# Tuning a minibinder against a CCXG family PEP-CTERM protein

The starting design is a 63-residue minibinder with a single strand between two helices. Its target is a CCXG family PEP-CTERM protein from an unclassified Oleiphilus, or possibly one domain of it. All structures and binding effects here are model predictions, so experiments might show something different.

Target sequence: MNSLNISDFSGFFSGNNTISHLSISLTSAISGSWGIEAGLDAGYGAALYVDGSLIENRTDDLWWQYNWNNSDVLSGTAGISAGSHTIDLYWAENCCNGYSSGRFTTDGGSTWQSLSVANIDAATVSEPATLALFGLGLLGLAGVRRFK

Starting binder: QKIEISEEEIKKLIKQVKKHKSKDKPLALVSFKVDIDDDDDEETREKMQALLQAYIKLAQKLQ

A model of the two together, with the target as the first chain:
């Protein structure tokens, strides 16, 4: 049994004749649509679930070759409403020297982030507090500048 | 040569995934080797795919 807690699903080596399961629990303060992709070395196939719903399933030999434009990249979308969610990725590897990675987008594919604790945390927090802090700073600057 | 992984063993692995996830550790990854011949044939492929589906079915049921 390899690795139980990870901080970033990037460059994971599963080994020959293995079954692997990545499970992600998140709680989001905001609602959005997530694109989720897995670049897999998974000779016996893979499946992606979000909140118990099957998003994508492959039964062919998946070999992404570290190329996110590869047709072997497992890809899907799901709504991530405010609240608790689970993302589950399952795959089975035949052989050899393969590494797997995951990524997600919250802006329709314009930018992508690795599936990491840090990136998931950043994508699931509310923006109003940050915007309010910037607004207070701008008001302060404007007040000073107006005084002669 | 048959895959000798029981439903009880799969449940234990799924419980380990759940136990290792926490508020501060939201990503859990389990990878386990299957005791199966290294034969490069369709029978091996079918057995591995059947085991993957058995794992998925139980994991989703026990969520």
């Amino acid at each position: 049994m390899n690795s139980l807690n990870i901080s970033d699903f990037s460059g994971f080596f599963s080994g020959n004749n293995t079954i692997s399961h990545l499970s992600i629990s998140l709680t989001s303060a905001i609602s959005g649509s997530w694109g989720i992709e897995a670049g897999l070395d998974a000779g016996y196939g893979a499946a992606l679930y979000v909140d118990g719903s099957l998003i994508e399933n492959r039964t062919d030999d998946l070999w992404w070759q570290y190329n996110w434009n590869n047709s072997d990249v497992l890809s899907g979308t799901a709504g991530i409403s405010a609240g608790s969610h689970t993302i589950d990725l399952y795959w089975a590897e035949n052989c050899c020297n393969g590494y797997s990675s995951g990524r997600f987008t919250t802006d329709g594919g314009s930018t992508w982030q690795s599936l990491s604790v840090a990136n998931i945390d950043a994508a699931t927090v509310s923006e109003p507090a940050t915007l309010a802090l910037f607004g207070l700073g701008l008001l302060g600057l404007a007040g000073v500048r107006r005084f002669k | 040569q048959k895959i000798e992984i029981s439903e009880e063993e799969i449940k234990k692995l799924i419980k380990q995934v759940k136990k290792h996830k926490s508020k501060d550790k939201p990503l859990a990854l389990v990878s386990f080797k299957v005791d199966i011949d290294d034969d490069d044939d369709e029978e091996t492929r079918e057995k591995m795919q059947a085991l993957l589906q058995a794992y998925i079915k139980l994991a989703q049921k026990l969520q």

The binder's strand, L27 to K33, slots between two target strands, pairing through its backbone with target L4 and I6 on one side and I19, H21 and S23 on the other. Its second helix lies across target I19, Y44, Y49 and Y90, while the first touches the target's N-terminal strand.

Each variant is built on the baseline, the best design so far, and compared with it. Residues belong to the binder unless identified as the target's.

## V30M/F32Y

What do two larger side chains do on the strand? Predicted binding stays about the same. M30 adds a contact with target S3, while Y32 gives up the packing F32 had against target I19. Both keep their backbone hydrogen bonds, which may matter more here than the side chains.

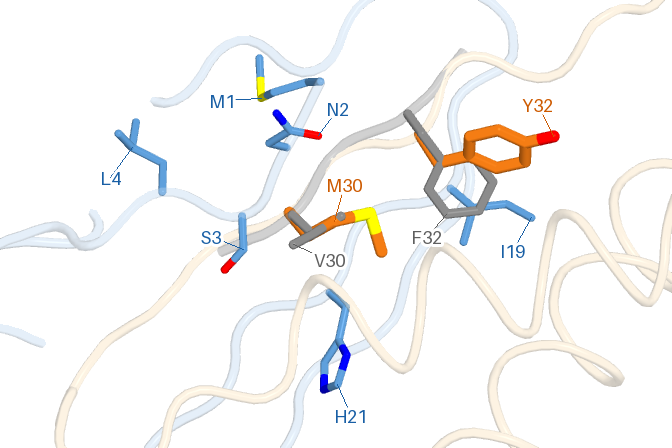
V30M/F32Y near target S3, I19 and H21, with old side chains gray, new ones orange and target residues blue. In every panel, a dashed line is a polar contact in that particular model; some don't hold up in repeat predictions, and the text doesn't count them.

## K21R/R45K

Are lysine and arginine interchangeable at these positions? The swap leaves the prediction essentially level. In its loop, R21 gains packing on target I24 but drops the hydrogen bond to S25. On the second helix, K45 still rests on target Y44 without arginine's bonds to the backbone of G43 and T59, so those bonds appear dispensable.

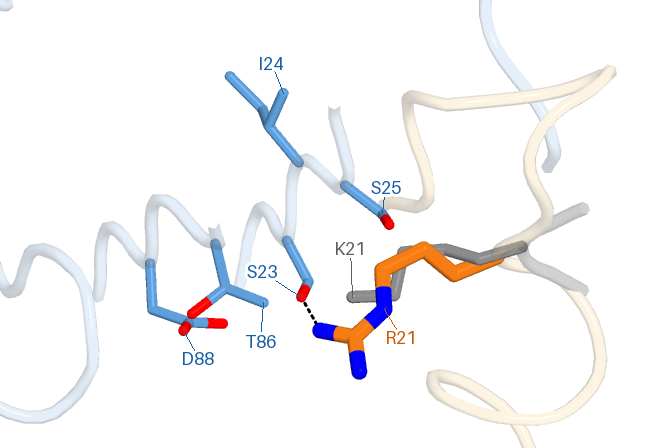
K21R beside target S23, I24 and S25.

## L27V/L29H

What happens when both strand leucines are replaced? This pair is predicted to diminish binding. V27 touches more of the target but loses its backbone bond to target I6. H29 no longer reaches target I6 or F9, and a polar ring probably suits that greasy patch less well than leucine. Either change could be responsible.

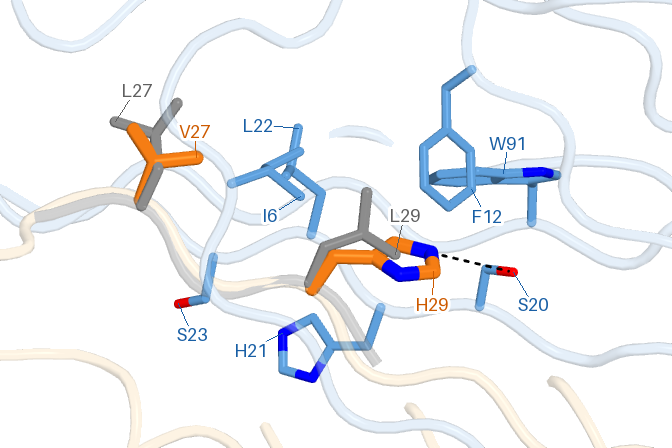
L27V/L29H among target I6, F12, S20 and L22.

## Y55D/I56V

How does the second helix take two smaller residues? The variant comes out far behind in the prediction. Y55 hydrogen-bonds to target H21 and packs against both H21 and Y90, whereas the short, charged D55 only grazes them. V56 keeps its contacts with target Y49 and Y90, making the missing tyrosine the likelier cause.

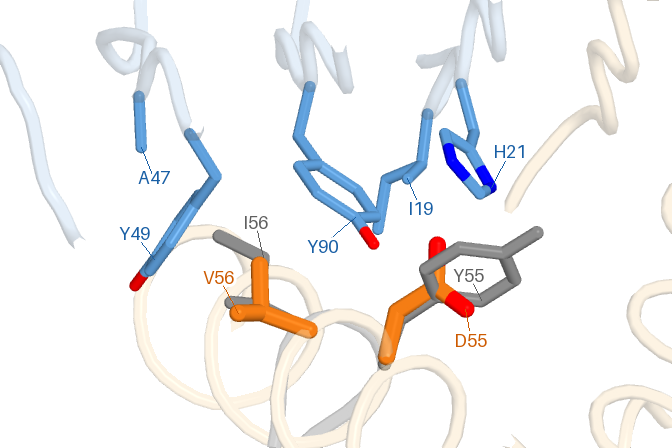
Y55D/I56V facing target H21, Y49 and Y90.

## V34A/R45P

What about alanine just past the strand and proline in the second helix? Together they are predicted to diminish binding. A34 keeps its backbone bond to target N17 but loses the packing on I19. P45 forfeits arginine's hydrogen bonds, though K45 did too without apparent cost. The lost packing or proline's strain on the helix seems a better explanation.

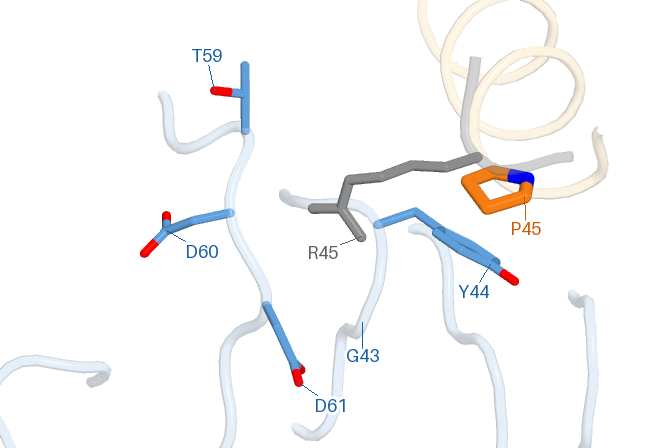
R45P near target G43, Y44 and T59.

## S31D/L52A

Does an acid on the strand, with a trimmed helix residue, shift the balance? The prediction hardly moves. D31 trades a hydrogen bond to target S20 for side-chain and backbone bonds to N2. A52 still touches target I19 but lets go of Y90, W91 and A92. A gain may be masking a loss, or both changes may be mild.

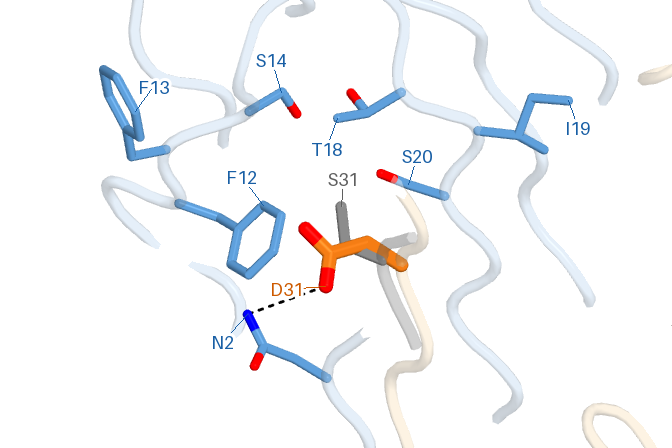
S31D beside target N2, F12 and S20.

## K33S/Q49V

Can two long polar side chains be shortened? They can, with little change in predicted binding. At the end of the strand, S33 loses lysine's bond to the backbone of target N16. On the second helix, V49 replaces hydrogen bonds to target Y44 and T59 with packing alone. Neither set of polar contacts looks essential.

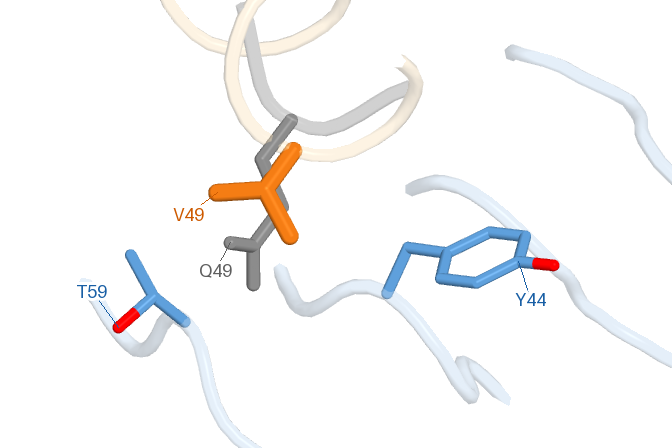
Q49V next to target Y44 and T59.

## V34Y/Q60W

How do aromatics fare after the strand and late in the second helix? They are predicted to diminish binding sharply. W60 keeps a hydrogen bond to target Y90 and adds packing on G52 and D88, but Q63 loses its bond to target D88. Y34, like A34, stops packing on target I19. Poorly fitting bulk is plausible, though the contacts do not fully explain so large a drop.

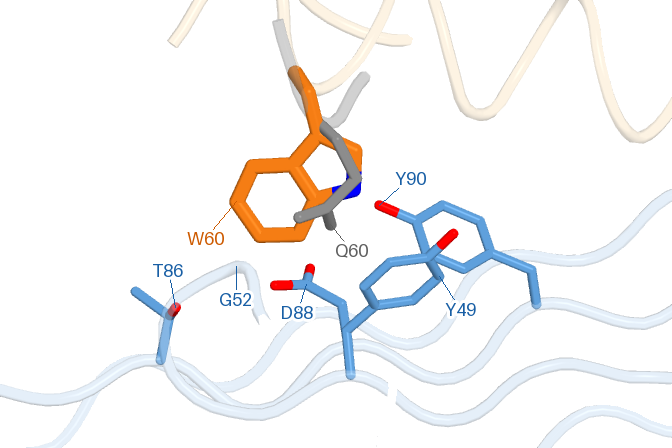
Q60W among target Y49, G52, D88 and Y90.

## K33Q/I56Y

What comes of glutamine on the strand and another tyrosine on the second helix? The variant finishes roughly even in the prediction. Q33 preserves the bond to target N16 and adds packing on T18. Y56 reaches target A47 as well as Y49 and Y90. There seems to be room for a ring here, without a clear reward.

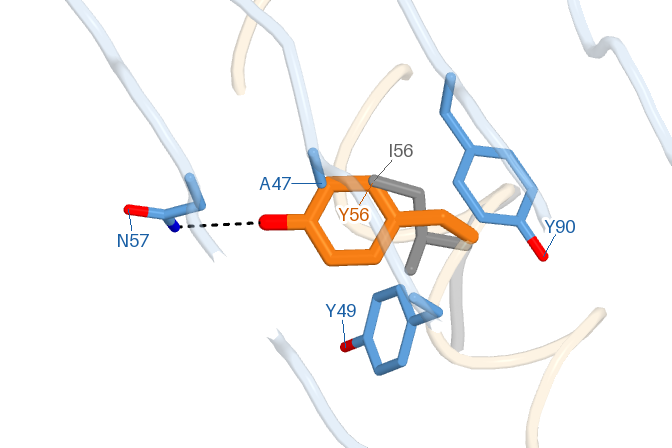
I56Y against target A47, Y49 and Y90.

## L29Q/L52Y

Can these leucines give way to side chains that form hydrogen bonds? The result comes out behind in the prediction. Y52 retains leucine's packing partners and adds a bond to the backbone of target Y90. Q29, like H29, loses target F9 and puts a polar group into hydrophobic surroundings. That repeat points toward position 29, although the bulk of Y52 could contribute.

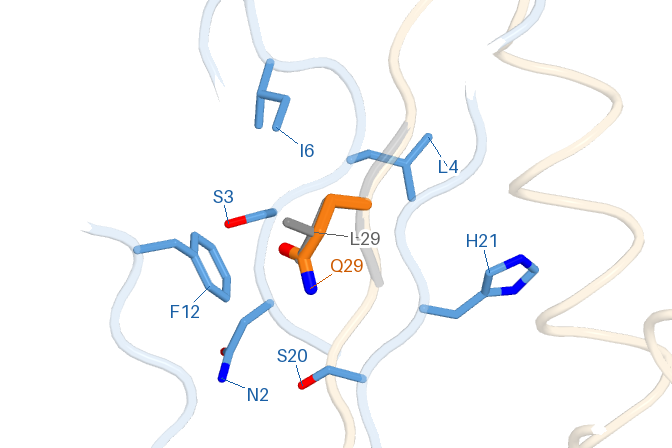
L29Q near target L4, I6 and F12.

## Q49W/L52I

What do tryptophan and isoleucine do a helical turn apart? Predicted binding is diminished. W49 packs on target G45 and T59, losing glutamine's hydrogen bonds and its contact with Y44. I52 keeps the same partners as leucine. V49 managed without those bonds, so the large ring or the lost target Y44 contact is more suspect, though isoleucine's branching may also disturb the helix.

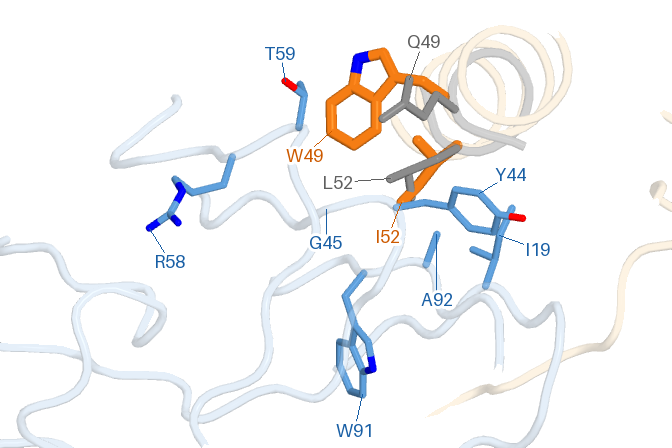
Q49W/L52I near target I19, G45, T59 and A92.

## L27M/S31P

How does the strand respond to methionine and proline? There is no clear change in predicted binding. M27 keeps the backbone bond to target I6 and spreads onto D8, F9, L22 and L115 through V117. P31 touches target F12 but loses the packing and hydrogen bond with S20. The two effects may cancel.

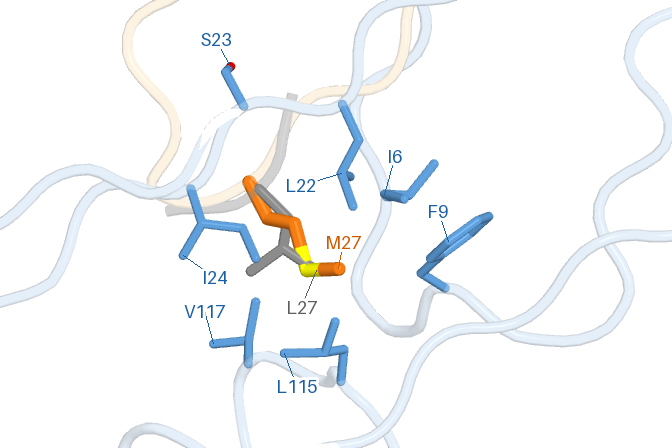
L27M among target I6, F9, I24 and V117.

## A28V/I36V

What does valine offer on the strand and in the following loop? This pair is predicted to boost binding and becomes the baseline. V28 keeps its backbone bond to target S23 and adds packing on L4, while V36 touches target N17 just as isoleucine did. Valine's preference for strands may help steady the pairing, but neither mutation is tested alone.

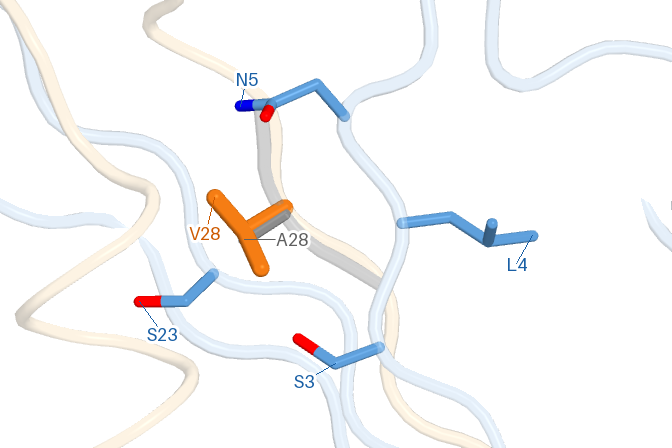
A28V beside target L4 and S23.

## F32Y/Y55Q

What if the strand gains a tyrosine and the second helix loses one? Against the new baseline, the variant comes out behind in the prediction. Y32 keeps both its backbone bond and its packing with target I19. Q55 loses the bond to target H21 and the packing on H21 and Y90. Since F32Y was tolerated alongside V30M, position 55 is the likelier source.

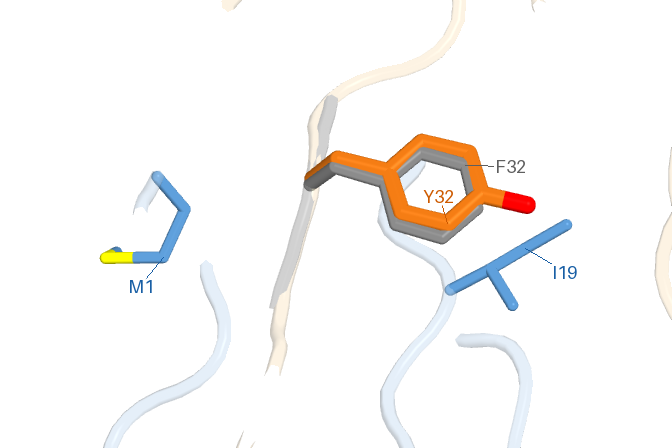
F32Y near target M1 and I19.

## D24W/Y55E

How about tryptophan in the loop before the strand, with glutamate on the second helix? The combination is predicted to diminish binding greatly. D24 only brushed target V117, and W24 finds no lasting contact. E55 packs on target I19 and Y90 but loses H21, and Q60's bond to target Y90 disappears. Both acidic replacements of Y55 accompany large losses, suggesting that negative charge adds to the cost of removing the ring.

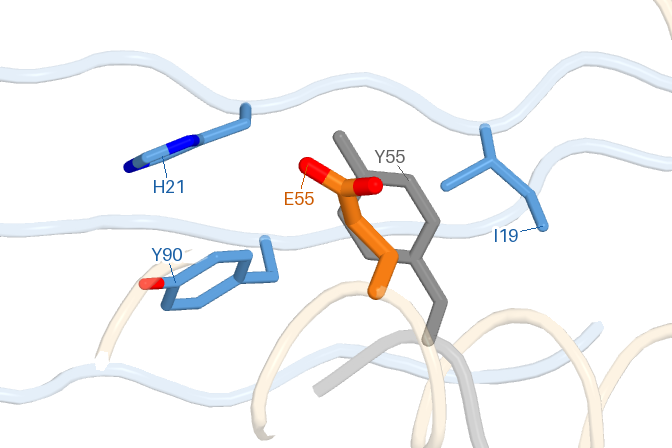
Y55E facing target I19, H21 and Y90.

## L27M/S31N

What happens when methionine is paired with asparagine on the strand? This variant comes out ahead in the prediction and becomes the baseline, keeping V28 and V36. M27 adds target D8 and V117 to leucine's contacts. N31 maintains hydrogen bonds to target N2 and S20, adds one to the backbone of S14, and packs on F12. The earlier tie with P31 suggests that N31 matters, though the baseline has also changed since then.

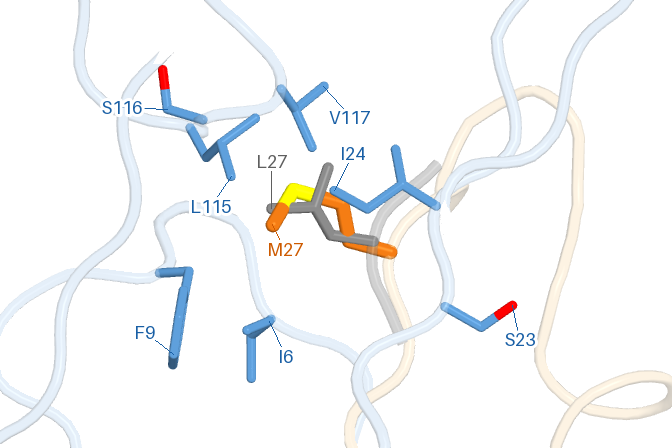
L27M near target I6, I24, S116 and V117.

## E9V/A59V

Does a valine in each helix make a difference? It does: the pair is predicted to diminish binding. Position 9 has no stable target contact before or after. V59 adds target H21 to alanine's contact with Y90, but elsewhere L29 loses target L22, and Q16 and V30 lose target S3. Valine may crowd the site or weaken the helices, which generally favor alanine and glutamate.

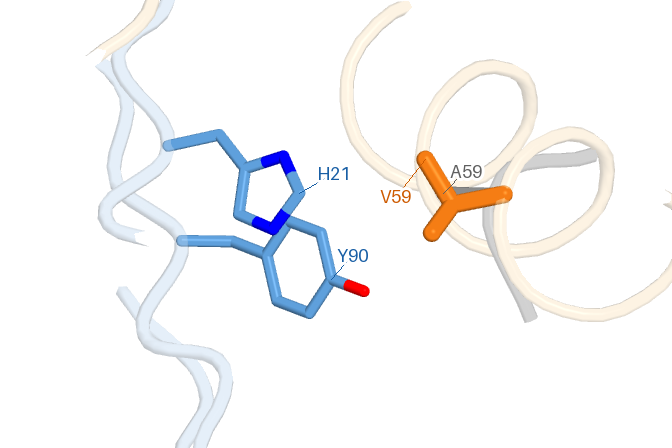
A59V beside target H21 and Y90.

## L27M/A28V/S31N/I36V

The best design overall carries these four mutations. It comes out ahead of the starting design in the prediction, with a confidently modelled interface.

Final binder: QKIEISEEEIKKLIKQVKKHKSKDKPMVLVNFKVDVDDDDDEETREKMQALLQAYIKLAQKLQ

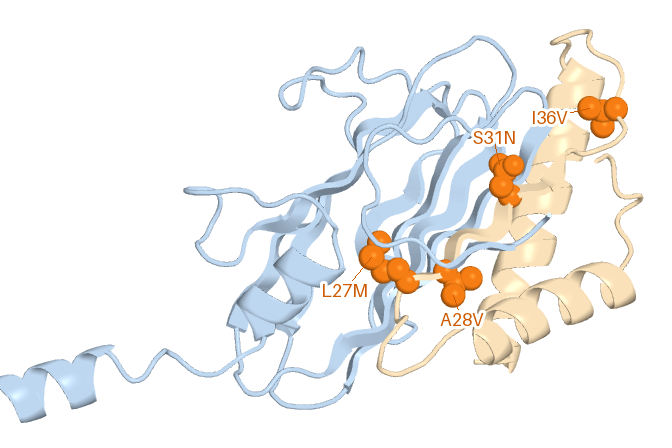
The whole final complex, with the target pale blue, the binder pale orange and the side chains that differ from the start as orange spheres.

## What this target wants

The predictions favor a strand that keeps its backbone pairing with both neighboring target strands. Along it, they prefer methionine at 27 reaching toward target V117, valine at 28, leucine at 29 against target I6, F9, F12 and L22, and asparagine at 31 bonding to target S14 and S20. In the next loop, valine suits position 34, where it packs on target I19, and also serves at 36.

On the second helix, the clearest preference is for tyrosine at 55, against target H21 and Y90. Leucine at 52, isoleucine at 56, alanine at 59 and glutamine at 60 complete the cover over target Y90. Positions 21, 33 and 56 look more forgiving.

The predictions argue against replacing Y55, especially with an acid, and against polar residues at 29. Proline at 45, tryptophan at 49 or 60, alanine or tyrosine at 34, and valine at 9 or 59 also appear only in variants that fall behind. Because every mutation comes with a partner, these preferences remain inferences.